The target was a PqqD family protein from Pseudomonadota, possibly a single domain of it.

Target sequence: MTATTANVTLSSRVTVPDDVLFQELNGEAVILDLASERYFGLDAVGTRFWELVSHDPGMQVAFEQLLREYDVDAAQLESDLLALARDLLDAGLIRIE

Starting minibinder: EPPYSSYDKNGNPLPHYSMQKDEDGRITLRGYRRSDDGDPANFELVYVGTVDADRRMVFREADEDDEPYYDPDDPRNQYFGYRQRYRRRRQ

Folding the sequences together gives this model.
Amino acid sequence: MTATTANVTLSSRVTVPDDVLFQELNGEAVILDLASERYFGLDAVGTRFWELVSHDPGMQVAFEQLLREYDVDAAQLESDLLALARDLLDAGLIRIE
Amino acid sequence: EPPYSSYDKNGNPLPHYSMQKDEDGRITLRGYRRSDDGDPANFELVYVGTVDADRRMVFREADEDDEPYYDPDDPRNQYFGYRQRYRRRRQ
């Protein structure tokens, strides 16, 4: 709760709490946080980000992989990815390691 | 008015989900998409799911026997994800 003010950067490592469940449906995702009983949706890019950090928690690694997978300017992807990660952190769906 | 935003801050459509927990603690999930009839308040039930004993969400496509569940006053209403309009690289 009080940890929501932490800054996330591409140097950060993030993990998914055990009580946060994830399921991909047609390239998008549903997330269920069992602890808070809240549920969330992710679009295709957000879903891919989630899969990447669930496998390897490094933000830089996820950023580099997404840059390879999507036709997007690197500065734009960085800005959007950090904004997404902050929103997930504020919602309690990821933690900074 | 509808309990969910149909769009994220970038104007992209969002999926909608609801959760119902019964007296035994069993969780039922319902996934909706916005109806194509032009009414932004209309959603079509497209997925029904549950959480199994291994804490996995398992979904199937809804059929005509599935009843939608909608509670506009549920305080646990969805946080909507963010969508970016990047094209996936083909090569």
């Amino acid at each position: 709760m009080t940890a929501t003010t932490a800054n996330v950067t591409l140097s950060s490592r993030v993990t998914v709490p055990d009580d946060v469940l994830f399921q991909e449906l047609n390239g998008e995702a549903v997330i269920l946080d069992l602890a808070s009983e809240r549920y969330f949706g992710l679009d295709a890019v957000g879903t891919r980000f989630w899969e990447l950090v669930s496998h390897d928690p490094g933000m830089q690694v996820a950023f580099e992989q997404l840059l390879r997978e999507y036709d997007v300017d690197a500065a734009q992807l960085e800005s959007d990815l950090l904004a997404l990660a902050r929103d997930l952190l504020d919602a309690g769906l990821i933690r900074i390691e | 008015e509808p309990p969910y935003s149909s769009y994220d801050k970038n104007g992209n459509p969002l999926p909608h989900y609801s959760m119902q927990k019964d007296e035994d603690g069993r969780i039922t999930l319902r996934g909706y998409r916005r109806s194509d009839d032009g009414d932004p308040a209309n959603f079509e039930l497209v997925y029904v799911g549950t959480v199994d004993a291994d804490r996995r969400m398992v979904f199937r496509e809804a059929d005509e026997d599935d009843e939608p569940y909608y509670d506009p006053d549920d305080p646990r209403n969805q946080y909507f994800g963010y969508r970016q309009r990047y094209r996936r690289r083909r090569q």

Every structure and effect reported here came from computational prediction, and none was measured.

Step 1 made V51F and R55E in the binder. Both old residues touched target L21, and R55 also formed a salt bridge with D19 and a hydrogen bond to the D18 backbone. With these substitutions, predicted binding was poorer. The variant could not be placed reliably. Glutamate may have been repelled by the aspartates, or phenylalanine may have crowded L21.

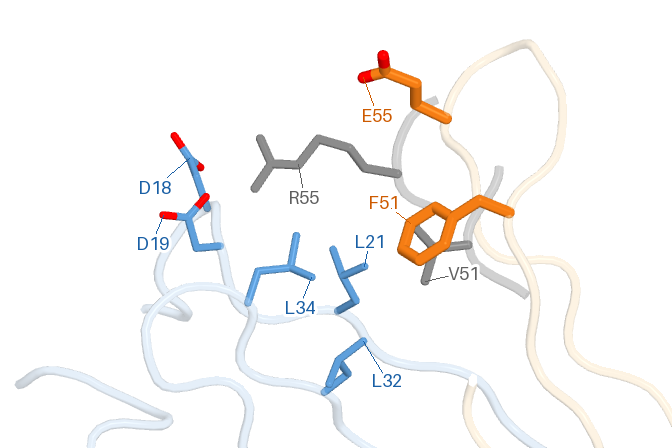
R55E and V51F overlaid on the earlier pose near target D18, D19 and L21, with old side chains gray, new ones orange and target residues blue. Each close-up shows one of several predicted models, with close polar atoms joined by dashes; some don't hold up in repeat predictions, and the text doesn't count them.

Step 2 combined F59Y and Y82V. Binder F59 had rested against target Q23, L25 and V30, and binder Y82 against L84. Built from the working design, still the starting sequence, this variant was predicted to be the weaker binder. Its position was uncertain. A hydroxyl added to a largely nonpolar contact, or a ring removed beside L84, could have been responsible.

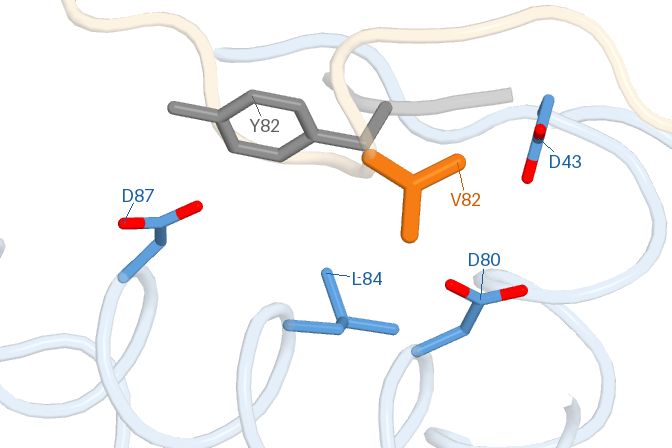
Y82V overlaid on the earlier pose near target D43, D80, L84 and D87.

Step 3 introduced K21E and R88I. Binder K21 had paired with target E37, while binder R88 had paired with E69 and hydrogen-bonded to Y70. Predicted affinity sank below that of the working design. I88 still touched target Y70, but both salt bridges were gone and E21 found no lasting partner. An acid facing target E37 was a plausible cause.

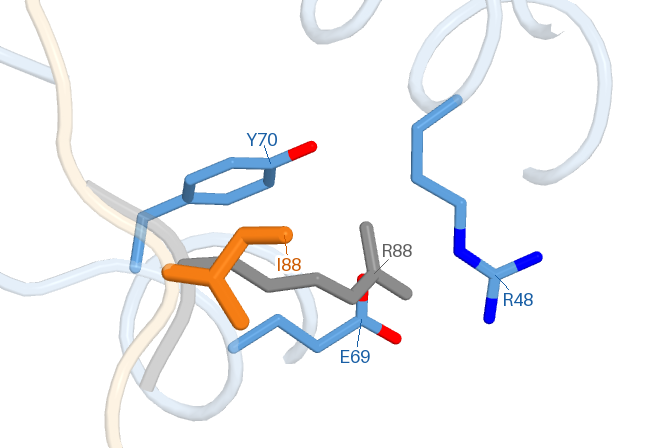
R88I beside target R48, E69 and Y70.

Step 4 made L29R and R89K. Binder L29 had only grazed target L32. Binder R89 had hydrogen-bonded to the target backbone from L67 to Y70 and formed a salt bridge with D71. With both substitutions, binding was expected to be far poorer. No dependable pose emerged. Since lysine preserved the charge at 89, suspicion fell more on the arginine introduced near a target leucine.

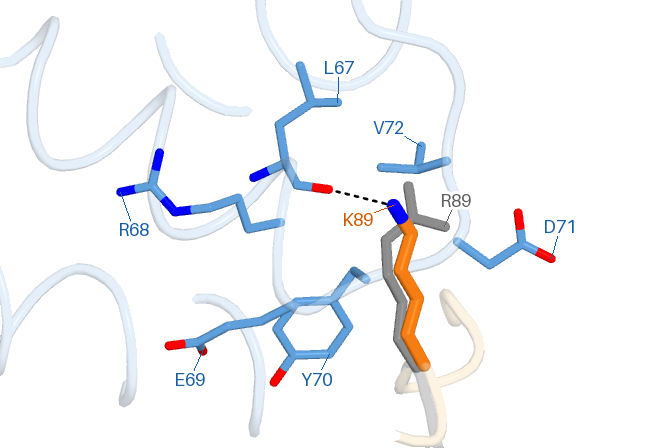
R89K beside target residues L67 to V72.

Step 5 changed the same binder residues, near target L32 and L67 to D71, with L29S and R89F. The variant was predicted to be neither stronger nor weaker than the working design. S29 hydrogen-bonded to target Y39. F89 lost the salt bridge but kept the backbone bond to target E69 and lay along E69 to D71, suggesting that arginine's charge was dispensable.

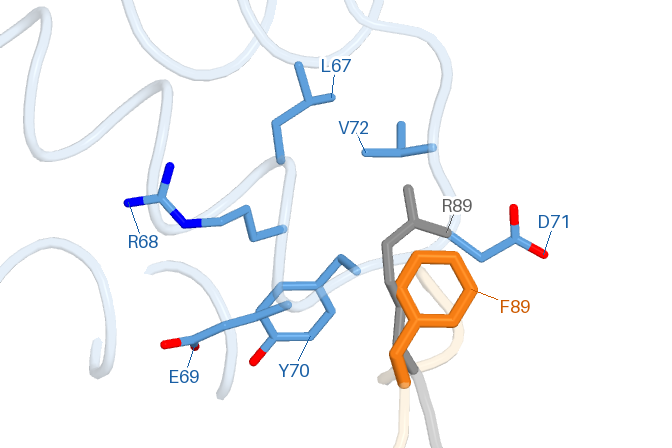
R89F beside target residues L67 to V72.

Step 6 introduced G31Q and N77Y. Binder G31 had no persistent contact, and binder N77 only brushed target Y39. Predicted affinity rose far above that of the working design, and both substitutions were carried forward. Q31 reached target L25, while Y77 lay across the target strand at Y39, F40 and G41. Binder M19 and D74 also gained hydrogen bonds to Y39, although the R76 salt bridge to target E37 disappeared. The larger side chains probably filled unused space, but their shares of the gain were unresolved.

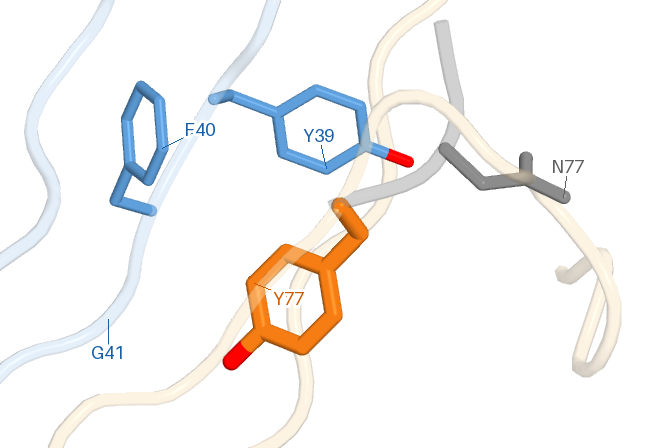
N77Y beside target Y39, F40 and G41.

Step 7 made M57P and F59H, both in one binder strand. M57 had covered target L21, F22, Q23, V30 and L32, and F59 had met Q23, L25 and V30. With this pair, predicted binding was far poorer. The new residues merely skimmed target Q23, and binder R55 lost its salt bridge to D19. The hydrophobic patch was probably left uncovered, and proline, lacking a backbone NH, may also have distorted the strand.

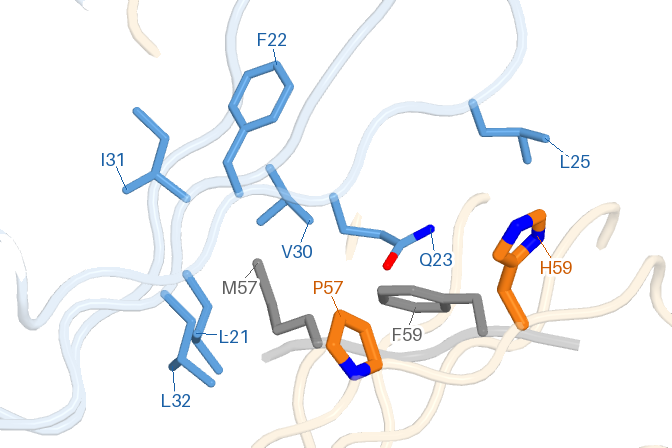
M57P and F59H near target L21, F22, Q23, L25, V30 and L32.

Step 8 combined Q78T and F80L. In the working design, binder Q78 hydrogen-bonded to target R38, binder F80 touched F40, L42, L84, D87 and L88, and their backbones paired with the target at Y39, G41 and D43. The variant was predicted to bind about as well. Both new residues kept contact with target F40, and the backbone bonds to Y39 and G41 survived. That pairing apparently mattered more than the lost side-chain contacts.

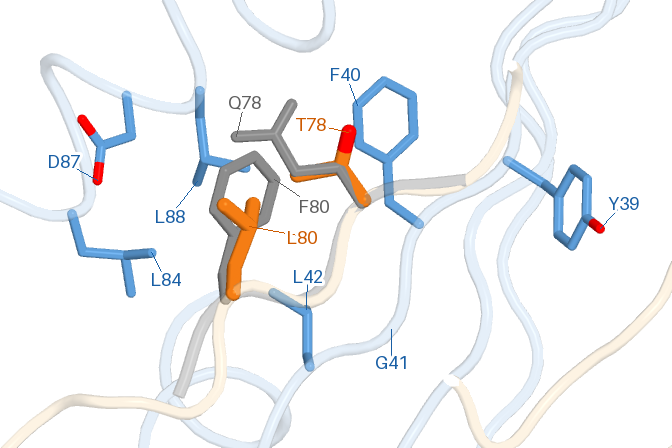
F80L and Q78T near target Y39 to L42, L84, D87 and L88.

Step 9 introduced P15Y and Y17L. Binder P15 had no regular partner, while binder Y17 touched target A29, V30, Y39 and G41. Predicted affinity rose, and this variant became the working design. Y15 lay against target N26 and E28, and L17 retained V30 and Y39. Binder S6 also gained contacts with target E28, D43 and the A44 backbone. The benefit may have come from this broader footprint, though neither substitution was tested alone.

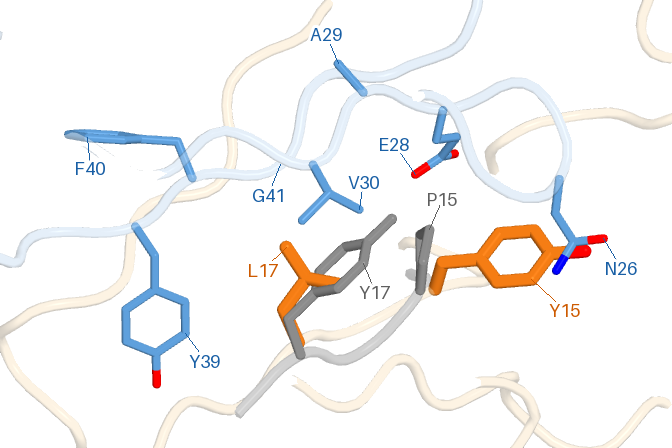
Y17L and P15Y near target N26, E28, V30 and Y39.

Step 10 made R55T and R89K. Binder R55 had paired with target D19 and touched L34, and binder R89 had gripped L67 to D71. With these substitutions, predicted binding was comparable. T55 made only glancing contacts, and K89 kept bonds to the target backbone at L67 and E69. Neither salt bridge survived, so neither seemed essential. The tolerance of R89K here pointed further toward L29R as the problem in step 4.

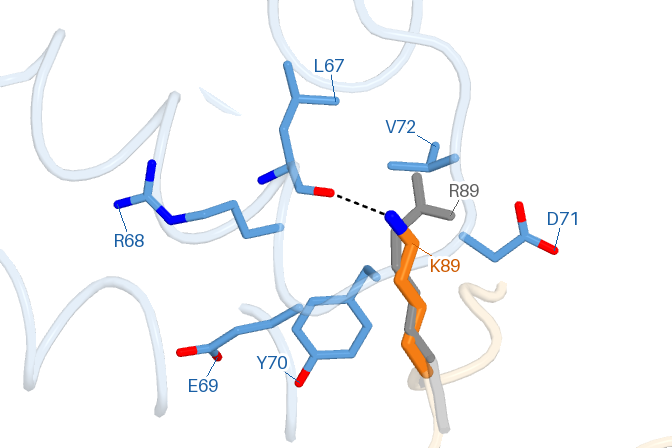
R89K beside target residues L67 to V72.

Step 11 combined S6P and D74L in binder loops. S6 had hydrogen-bonded to target E28 and A44 and touched D43, while D74 had hydrogen-bonded to Y39. This variant was predicted to be the weaker binder. Neither new residue held a contact, and binder Y7 and Y15 lost target D43 and E28, respectively. Removing the polar side chains probably released these loop attachments.

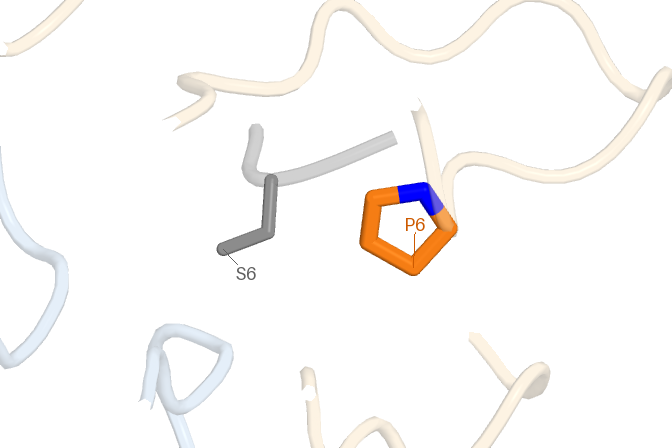
S6P with the old binder overlaid on the new pose and no target residue near enough to draw.

Step 12 introduced M57E and F80H. Binder M57 had covered target L21 to Q23 and V30, and binder F80 had sat among F40, L42, D87, L88 and A91. Predicted affinity fell far below that of the working design. The complex could not be modelled with confidence. Both substitutions put polar groups against mostly hydrophobic surfaces, where shedding water was probably costly.

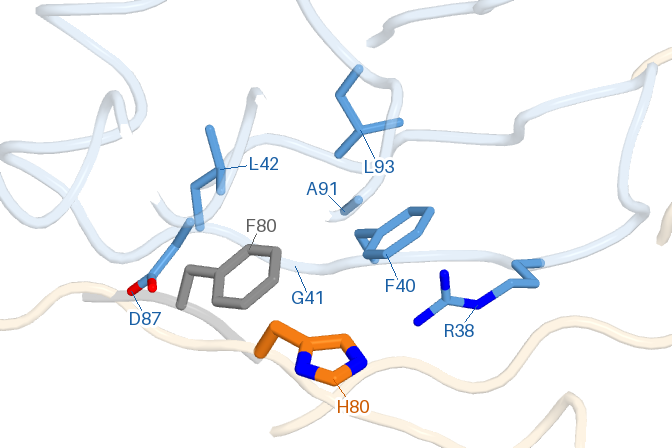
F80H overlaid on the earlier pose near target F40, L42, D87, A91 and L93.

Step 13 made Q78M and F80L. Binder Q78 had contacted target R38 and F40, and binder F80 had reached from F40 and L42 to the helix bearing L88. With both made, binding was expected to be comparable. M78 touched target F40, L80 touched L42, and the backbone pairing stayed intact. As in step 8, the strand seemed to tolerate different side chains while that pairing held.

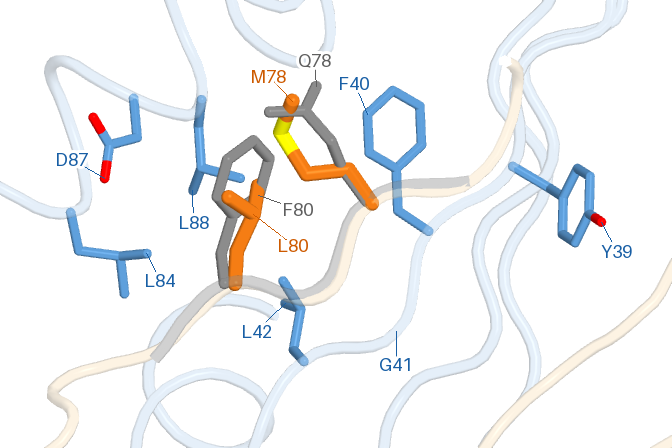
F80L and Q78M near target Y39 to L42, L84, D87 and L88.

Step 14 combined Y47F and R55S. Binder Y47 had touched target L25, and binder R55 had contacted D19 and L34. The variant was predicted to be neither stronger nor weaker. F47 still met target L25, so the hydroxyl appeared unnecessary. S55 gave up the salt bridge, again suggesting that a neutral residue sufficed there.

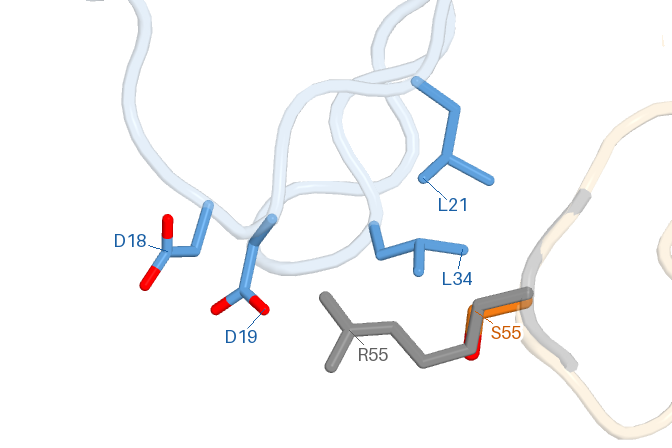
R55S near target D18, D19, L21 and L34.

Step 15 introduced R76Q and Y86L. Binder R76 had a backbone bond to target Y39. Binder Y86 had nestled among V45, Y70, V72, L77 and D80, hydrogen-bonding to the last. Predicted affinity stayed level. Q76 kept the backbone bond, and L86 retained target V45, Y70 and V72. Binder Y82 picked up target L77 and a hydrogen bond to D80, perhaps compensating for the smaller leucine.

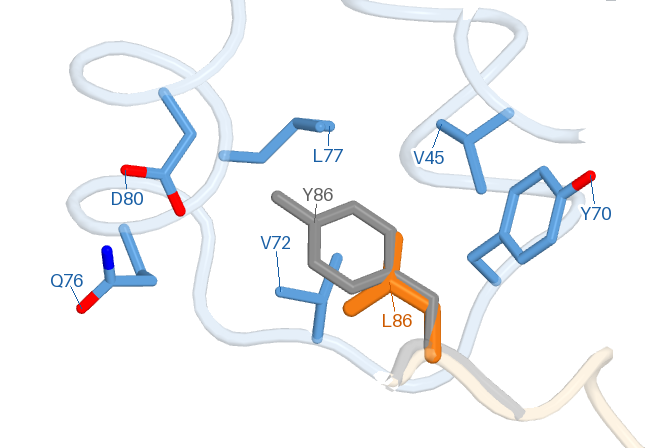
Y86L among target V45, Y70, V72, L77 and D80.

Step 16 made M19F and R88M. Binder M19 had touched target E37 and Y39. Binder R88 had engaged E69 and Y70 while lying near the like-charged R48. With these substitutions, predicted binding was comparable. F19 met target L32 and Y39, and M88 stayed against Y70. Relief from repulsion may have offset the lost salt bridge.

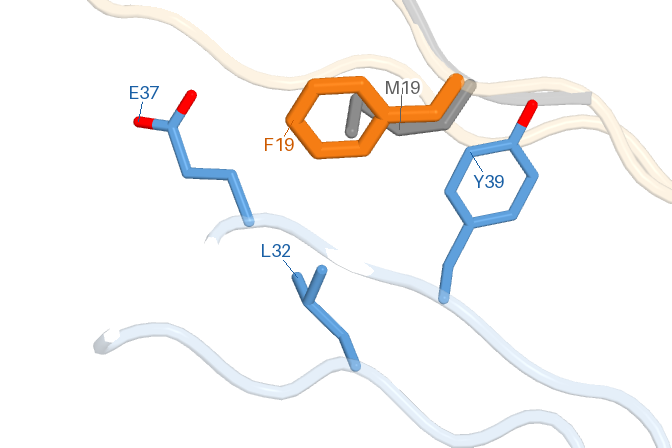
M19F beside target L32, E37 and Y39.

Step 17 combined S6K and M19I. Binder S6 had linked target E28, D43 and A44, and binder M19 had contacted E37 and Y39. The variant was predicted to be the weaker binder. K6 reached target E28 and the N26 backbone, while I19 kept only Y39. Binder Y7 and Y15 lost the same contacts as in step 11. This repetition suggested that the small serine helped seat the region, although both steps included another substitution.

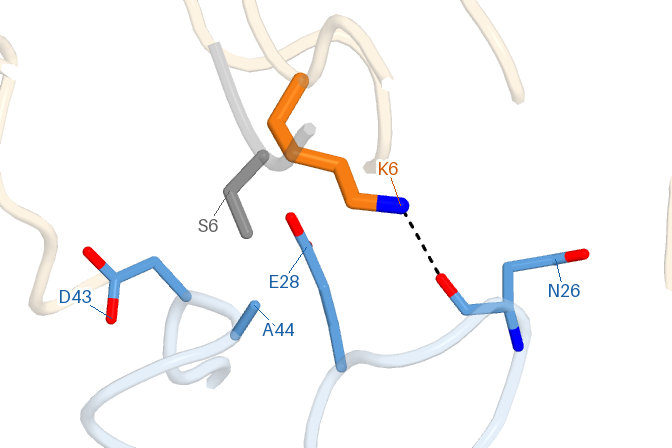
S6K near target N26, E28, D43 and A44.

Step 18 introduced R88N and R89P. These binder arginines had formed salt bridges with target E69 and D71 and hydrogen bonds along L67 to Y70. Predicted affinity stayed level. N88 hardly engaged the target, and P89 simply rested on E69 and Y70. The polar network at this end of the binder apparently contributed little.

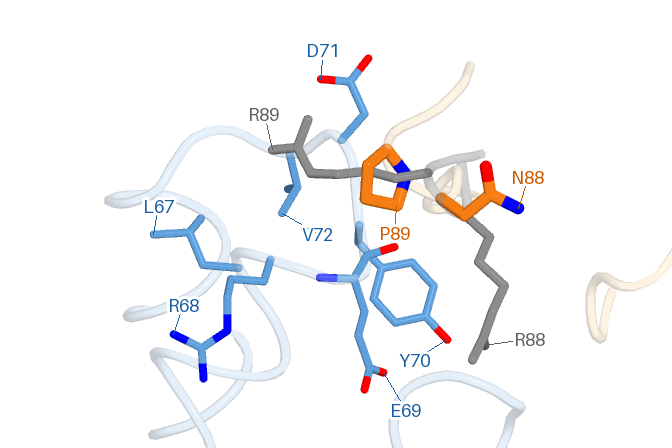
R89P and R88N beside target residues L67 to V72.

Step 19 made K21Y and R88Q. Binder K21 had paired with target E37, and binder R88 had engaged E69 and Y70. With both substitutions, binding was expected to be comparable. Y21 hydrogen-bonded to target E37, and Q88 touched Y70. A neutral donor seemed able to replace the lysine, which favored K21E over R88I as the explanation for step 3.

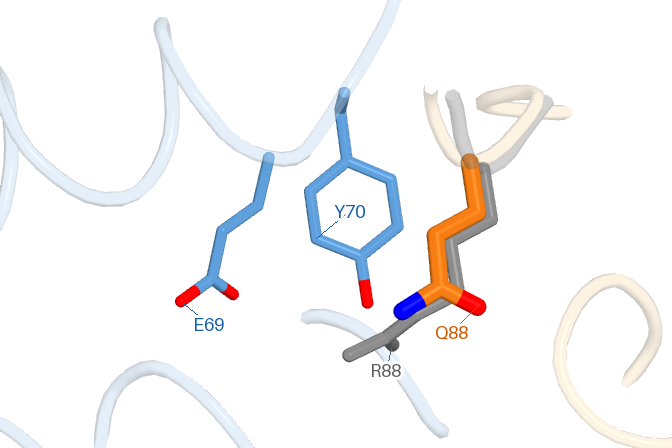
R88Q beside target E69 and Y70.

The best design overall came from step 9 and carried P15Y, Y17L, G31Q and N77Y. Its interface was modelled confidently, and it was predicted to bind far better than the starting design.

Final sequence: EPPYSSYDKNGNPLYHLSMQKDEDGRITLRQYRRSDDGDPANFELVYVGTVDADRRMVFREADEDDEPYYDPDDPRYQYFGYRQRYRRRRQ

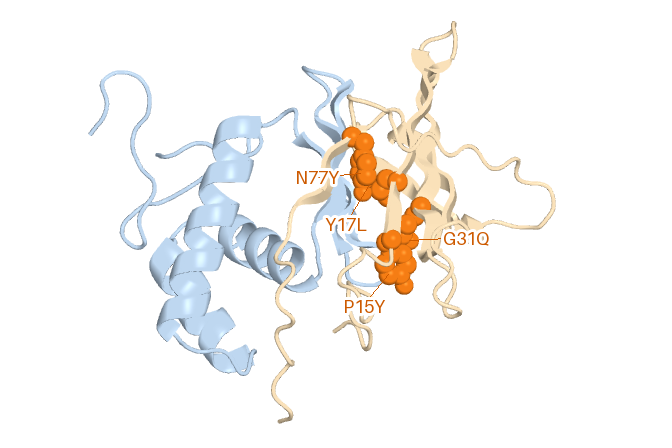
The whole final complex, with the target pale blue, the binder pale orange and the side chains differing from the start as orange spheres.

The predictions favored a binder that paired its backbone, through positions 76, 78 and 80, with target Y39 to D43 and covered the neighboring hydrophobic surfaces. The gains came with Y77 over target Y39 and F40 together with Q31 at L25 and N26, and with Y15 at N26 and E28 together with L17 at V30 and Y39. Nonpolar side chains were favored at binder 57 and 59, over target L21, L25 and V30, and phenylalanine or leucine at 80, near F40 and L42. Binder 6 appeared to suit serine, 21 a positive residue or hydrogen-bond donor facing target E37, and 86 tyrosine or leucine against V45, Y70 and V72. The binder arginines at 55, 76, 88 and 89 were replaceable.

Because substitutions came in pairs, the cautions remained inferences. The predictions argued against acids at binder 21 and 55, which faced target acids, and against proline or glutamate at 57, histidine at 59 or 80, arginine at 29, and loss of the polar contacts at 6 and 74.